Tuning a minibinder against a GGDEF domain

A histidine sits on a helix in the binding site of our target, a GGDEF domain-containing protein from the TACK group. Its ring offers a binder both a flat face to rest against and nitrogens for hydrogen bonding. Around it lie hydrophobic side chains, charged residues and loops. We approach this surface with a 94-residue helical minibinder, trying each mutation on the running best. All structures and binding changes here come from a computational model, not from measurement.

The target sequence: MQVNGITVFLDLDRFKEITRSMGWTEYKPNIITGSLTHLIEEVASRLRGIVIHGLDEERGTEEAIIKFIEADENEVLKSLEKIRREIERLGRESGSNATLSIGVYIGPITSMKPQPLSEAKKAPEVVMALRALKKAKKMGGNRIVVL

The starting binder: SNYEEEIEKYKRQLKVEYNLLKKYKDDKEKAKEIINRIIKLLEKMIELAEKIGSTRKFVYKGALTAAKNTLKSGDGFKEGIQALLQWLQSLLAL

In silico complex, binder last:
Amino acid sequence: MQVNGITVFLDLDRFKEITRSMGWTEYKPNIITGSLTHLIEEVASRLRGIVIHGLDEERGTEEAIIKFIEADENEVLKSLEKIRREIERLGRESGSNATLSIGVYIGPITSMKPQPLSEAKKAPEVVMALRALKKAKKMGGNRIVVL
Amino acid sequence: SNYEEEIEKYKRQLKVEYNLLKKYKDDKEKAKEIINRIIKLLEKMIELAEKIGSTRKFVYKGALTAAKNTLKSGDGFKEGIQALLQWLQSLLAL
């Protein structure tokens, strides 16, 4: 039996290139990746989401997978838009021009278990969220796509 | 507001500590003392940012985490300081 919910797959746009151009240290948090960690933690805590993959306080967060089963769809989307706008603002203010793309799938969820990325990607709801994310990036990034 | 003025005051103190950290980054004991003072400043800035509902609290929280993780670093201490300096440079430019 499946439970309906919201699956989110988010990823910073072209971030390897940005890290190189800014001279930021690889595998250490910076104003973008470190702030993203705390932005995601706030939303997950407030809306009782489960971070399946990606939060990394020691290296900074570049991508994450989050699932919600008891949250209002509009509240989740509004919160994700706030995260996207905050990263866009920090990108401008830091001079990095960093942006964030977000893929969202609304539908059945098969697992809420935190997992390594390779295992998480086996879930159909994560496959759909990743398709949405890829569509967001193909459209130029810095946006949310809902499937 | 009064809280916004206090944040700017702590930010000026943070800039002093940033410059000291640049100067003493190769002196492990002095660098640790400076990082501990940076942590205290960031904690005060977070408290104030929360009171005024500022999203800048997430930047300060990220920097705080980076500072604390740098103190816990063994062989990675020097790389941690470099990353922290880059973070603080970005934060102070806001």

The histidine is the target's H38, and the binder's third helix meets it with F58, K61 and T65. On the same helix, T55 and R56 reach a charged patch formed by the target's E86, R89 and E93. The binder's fourth helix lies along the target's stretch from G23 to G34, touching it through A83, Q86, W87 and S90.

The first step is L85I, and the resulting complex is predicted to be tighter than the starting one. Position 85 is on the binder's fourth helix, but neither leucine nor isoleucine keeps contact with the target, so the contacts don't explain the gain. Isoleucine branches closer to the backbone and may alter how the helix settles within the binder. L85I is carried forward.

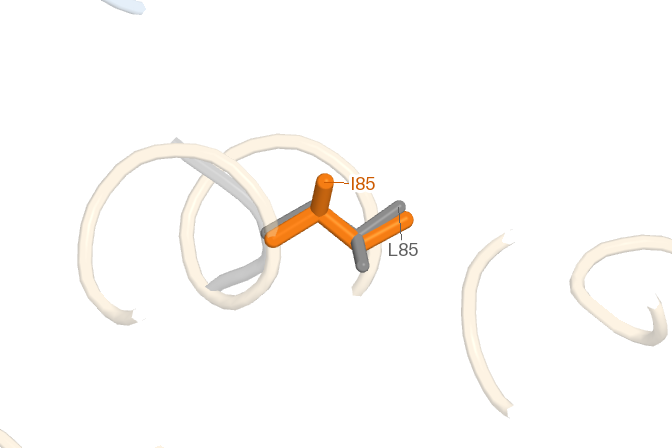
L85I in close-up, with the old side chain gray and the new one orange; target residues, blue when shown, are too distant to appear. Dashes in these pictures mark polar contacts in a single prediction; a bond that most other predictions lack is treated as absent in the text.

Next comes F77M, probably a neutral change according to the model. This fourth-helix position trades an aromatic ring for a flexible hydrophobic chain, and neither engages the target. The running best keeps F77.

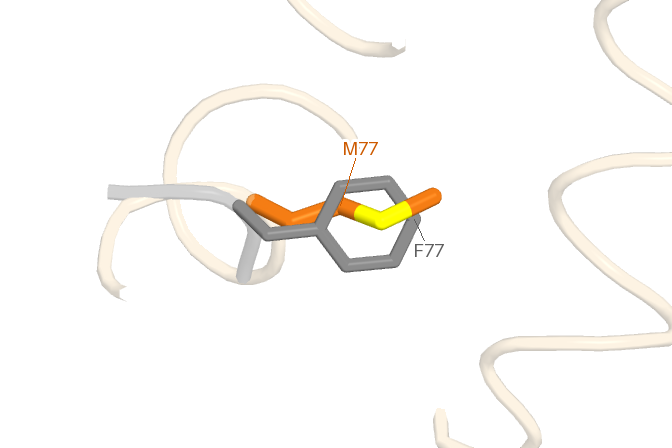
F77M, with no target residue near enough to draw.

We change the binder's second helix with K51M, and predicted binding stays about the same. The mutation removes a positive charge, but the lysine has no regular partner on the target and methionine finds none. K51 stays.

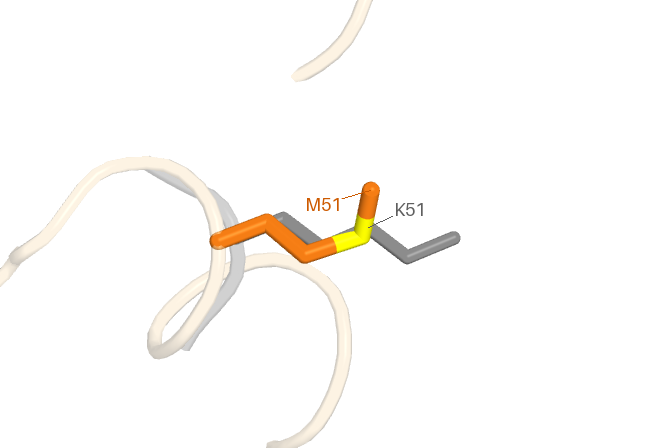
K51M in close-up, with no target residue in range.

The complex with the binder bearing R56D is expected to be looser than with the running best. On the third helix, arginine forms a salt bridge with the target's E93 while sitting near the like-charged R89. Aspartate pairs with R89 instead, but gives up E93 and lies near the target's negative E86. The binder's neighboring T55 also loses its hydrogen bond to R89. In this mixed patch, reversing the charge seems to move the repulsion elsewhere while disturbing a neighbor. R56 is retained.

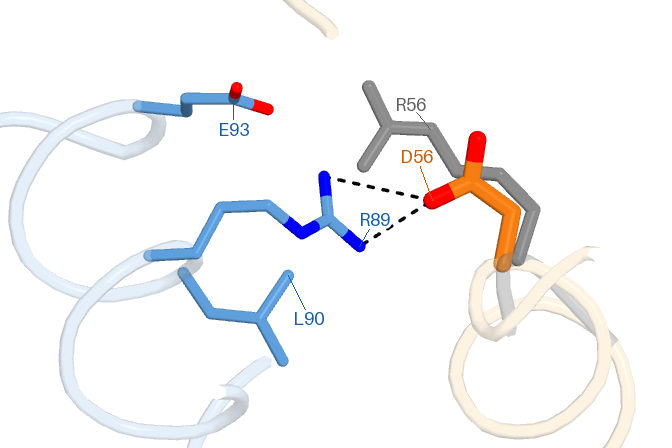
R56D beside the target's R89, L90 and E93.

For L91D, the prediction is a far worse binder. The leucine, late in the fourth helix, only grazes the target's I31, yet with aspartate the model cannot place the binder with confidence. Losing so light a touch hardly accounts for that. A charge may be costly beside the hydrophobic I31, or aspartate, a poor helix former, may unsettle the binder itself. We keep L91.

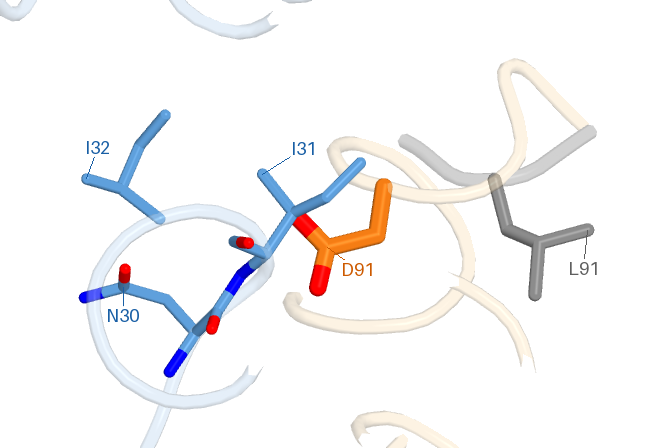
L91D laid onto the earlier design's pose, with the target's N30, I31 and I32.

The next mutation is N19E, and the computed outcome is essentially no change. It adds a negative charge to the binder's first helix, where neither side chain has a lasting interaction with the target. The running best is unchanged.

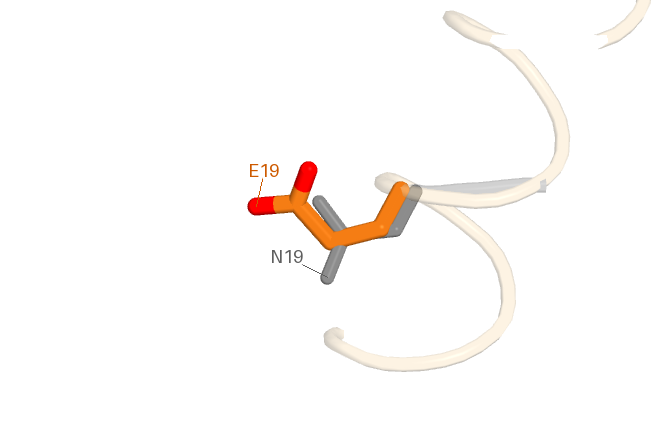
N19E, with no target residue close enough to show.

With A83F, the modelled complex is far looser than with the running best. The small alanine on the fourth helix fits against T25 and K28 in a target loop. Phenylalanine leaves no reliable bound arrangement to inspect, but a reasonable inference is that helix and loop lie too close together to admit a ring. A83 remains.

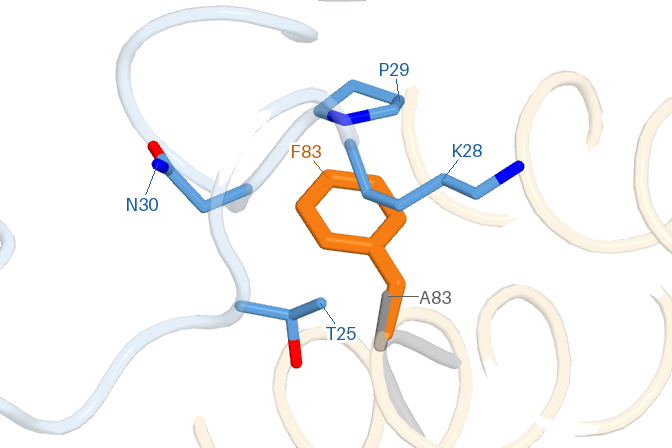
A83F overlaid on the earlier design's pose, with the target's T25, K28, P29 and N30.

S73Q comes out as probably neutral in the model. Serine, in a binder loop, just brushes the target's K28. Glutamine is longer and also polar, but its extra reach yields only the same glancing contact, and it is not adopted.

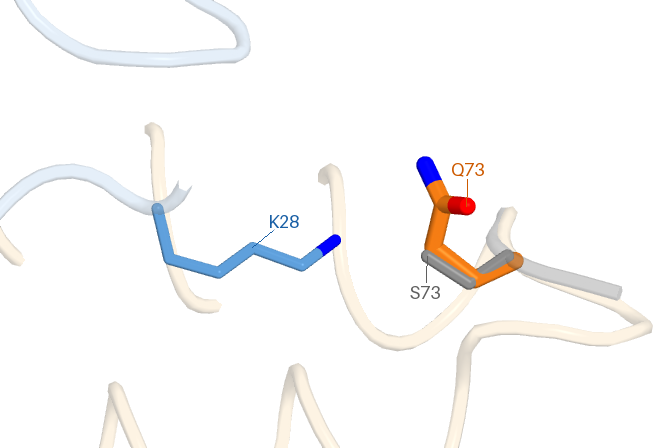
S73Q near the target's K28.

We alter the third helix with N69G, and expected binding is about the same. Asparagine skims the target's E57 and E58, while glycine, lacking a side chain, holds no contact there. That light touch seems to contribute little in this design. The running best keeps N69.

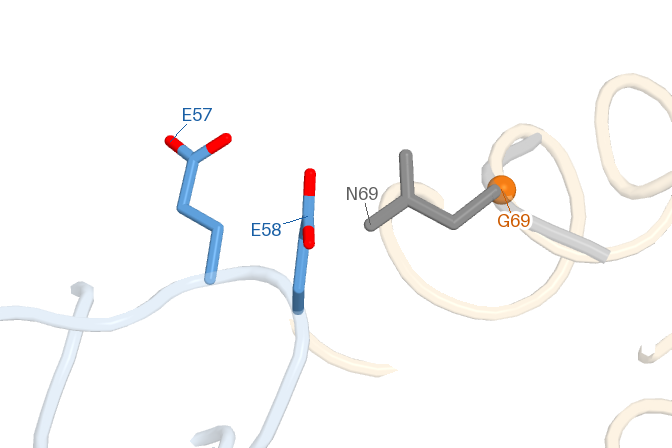
N69G with the target's E57 and E58.

The binder bearing F58W is predicted to form a looser complex than the running best. From the third helix, phenylalanine rests against the target's H38, L39 and E42, and tryptophan meets the same residues. The contacts alone don't explain the decline, though the larger ring system may match this surface less closely. F58 stays.

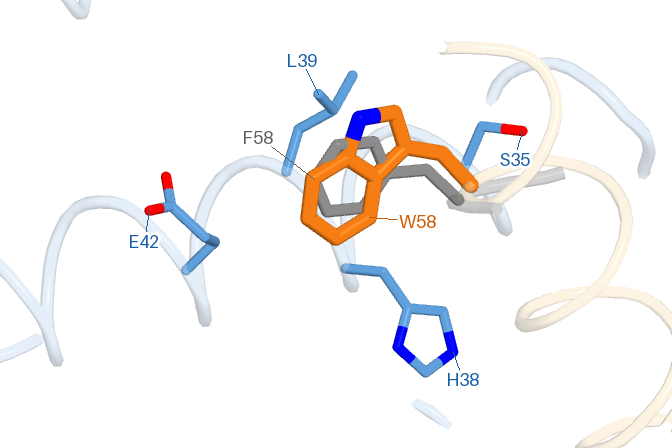
F58W with the target's S35, H38, L39 and E42.

For W87F, the prediction is a far better binder. Tryptophan on the fourth helix lies against the target's P29, N30, I31 and G34, where a loop runs into a helix. Phenylalanine keeps all these partners, so no new contact accounts for the gain. Proline and isoleucine offer nonpolar surface, and glycine lets a ring approach the backbone. A smaller ring without tryptophan's polar NH may sit more comfortably there. W87F joins L85I in the running best.

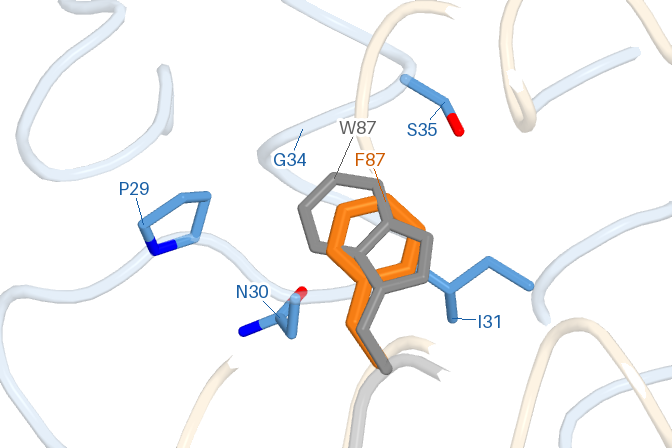
W87F with the target's P29, N30, I31, G34 and S35.

The binder now receives A83R, and the computed outcome is a large decline. Like alanine, arginine touches the target's T25 and K28, but it brings a positive charge close to that lysine. One helical turn away, the binder's Q86 loses its packing against the target's W24 and its hydrogen bonds to the backbone and side chain of T25. Since uncharged phenylalanine also fares badly at 83, bulk is the likely shared problem, with repulsion perhaps adding to it here. Alanine is kept.

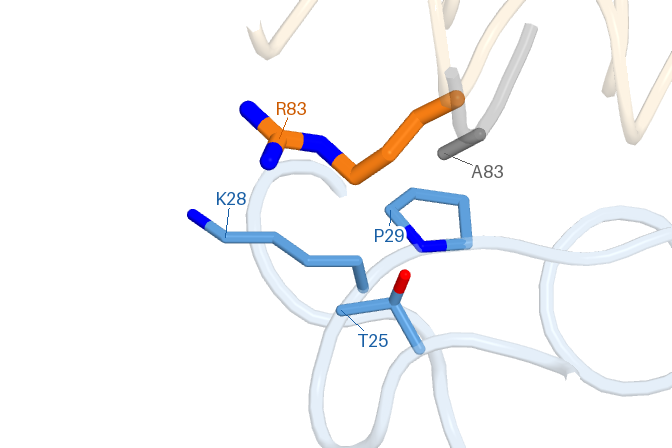
A83R beside the target's T25, K28 and P29.

With F58L, the complex is expected to be looser than with the running best. Leucine still reaches the target's H38, L39 and E42, but the binder's T55 loses its hydrogen bond to the target's E86, and the binder's F87 comes away from P29. Those losses suggest a shift in how the binder sits. With both a larger aromatic and a smaller aliphatic side chain falling short, phenylalanine's size and shape appear to suit this spot, and it stays.

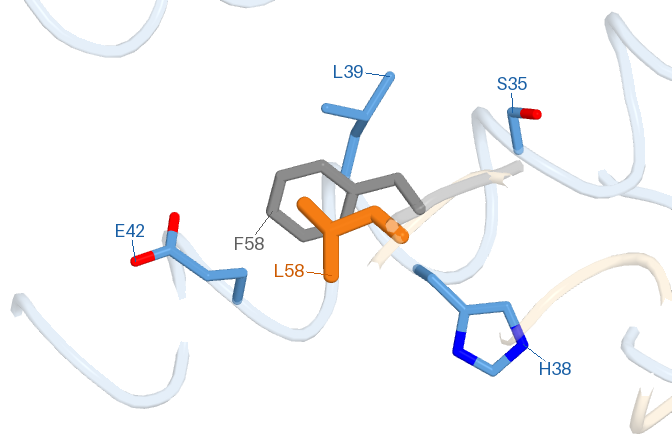
F58L with the target's S35, H38, L39 and E42.

K25R is probably a neutral change, by the model's estimate. It preserves the positive charge in a binder loop where neither residue maintains contact with the target. We keep the lysine.

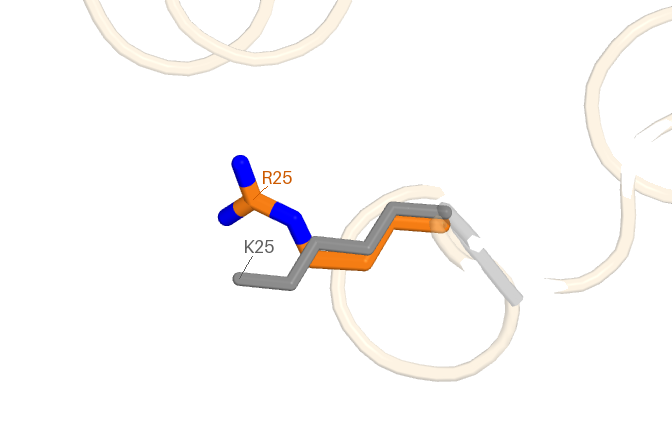
The binder's K25R mutation, with no target residue within drawing range.

We make the mutation Q82T, and predicted binding holds about level. Glutamine and the shorter threonine both make only marginal contact with the target's T25. This fourth-helix position is next door to the binder's sensitive A83, but its side chain appears to matter much less to the interface. Q82 remains.

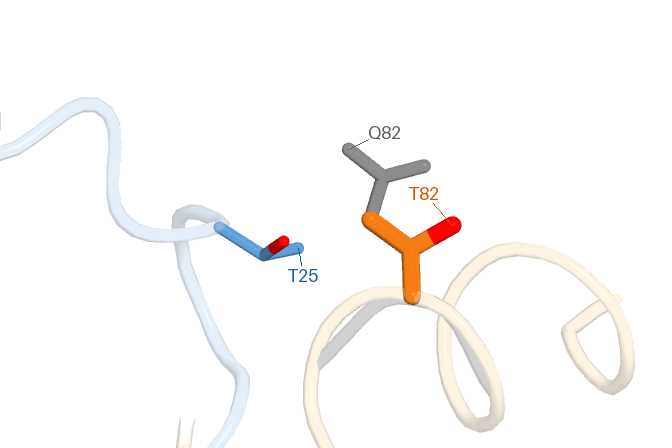
Q82T near the target's T25.

The complex with the binder bearing F87E is predicted to be far looser than with the running best. Phenylalanine covers the target's P29, N30, I31 and G34, whereas with glutamate the model settles on no convincing placement. Glutamate probably suffers from offering less nonpolar surface than either aromatic residue and from bringing a charge that none of these partners can balance. F87 is retained.

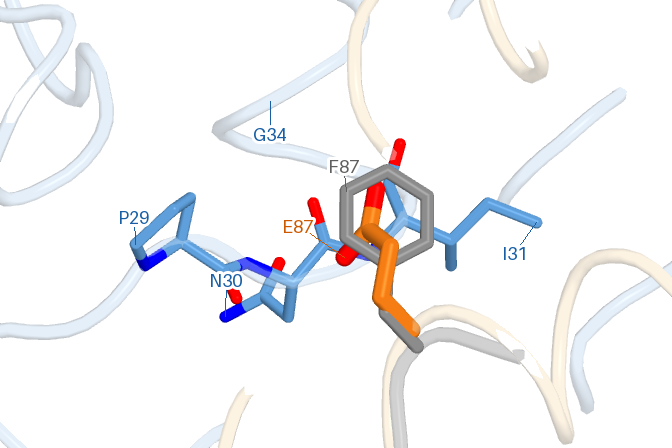
F87E laid onto the earlier design's pose, with the target's P29, N30, I31 and G34.

The best design overall carries L85I and W87F. It is predicted to bind far better than the start, and its interface is modelled with confidence.

Its sequence: SNYEEEIEKYKRQLKVEYNLLKKYKDDKEKAKEIINRIIKLLEKMIELAEKIGSTRKFVYKGALTAAKNTLKSGDGFKEGIQALIQFLQSLLAL

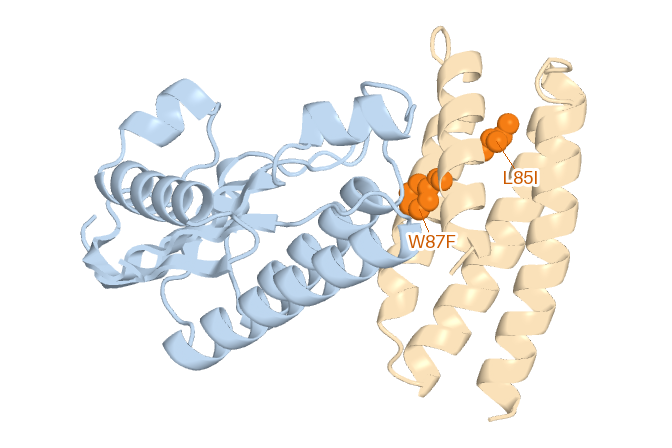
The whole final complex, with the target pale blue, the binder pale orange and the side chains changed by L85I and W87F as orange spheres.

What the predictions favor against this target is closely fitted packing. Phenylalanine is the best residue tried at binder position 58, against the target's H38, L39 and E42, and at 87, over P29, N30, I31 and G34. A small alanine is preferred at 83, apparently letting the binder's Q86 hydrogen-bond to the target loop around T25. Arginine is favored over aspartate at 56, where it pairs with the target's E93 while the binder's T55 bonds to E86 and R89. Isoleucine helps at 85, for reasons the contacts leave open.

Other binder residues complete the modelled interface. V59, S90 and L94 gather around the target's I31, and K61 and T65 hold H38, though no step tests them. The binder's N69 hydrogen-bonds to the backbone of the target's E57 in the final complex, although removing its side chain earlier makes little difference.

The predictions argue against bulk at binder position 83, against tryptophan or leucine at 58, and against acidic side chains at 56, 87 and 91. Most mutations at the fringe of the interface or away from it change little, so the favored approach is to match ring size to the target's surface, leave room for its loop and preserve the surrounding polar contacts.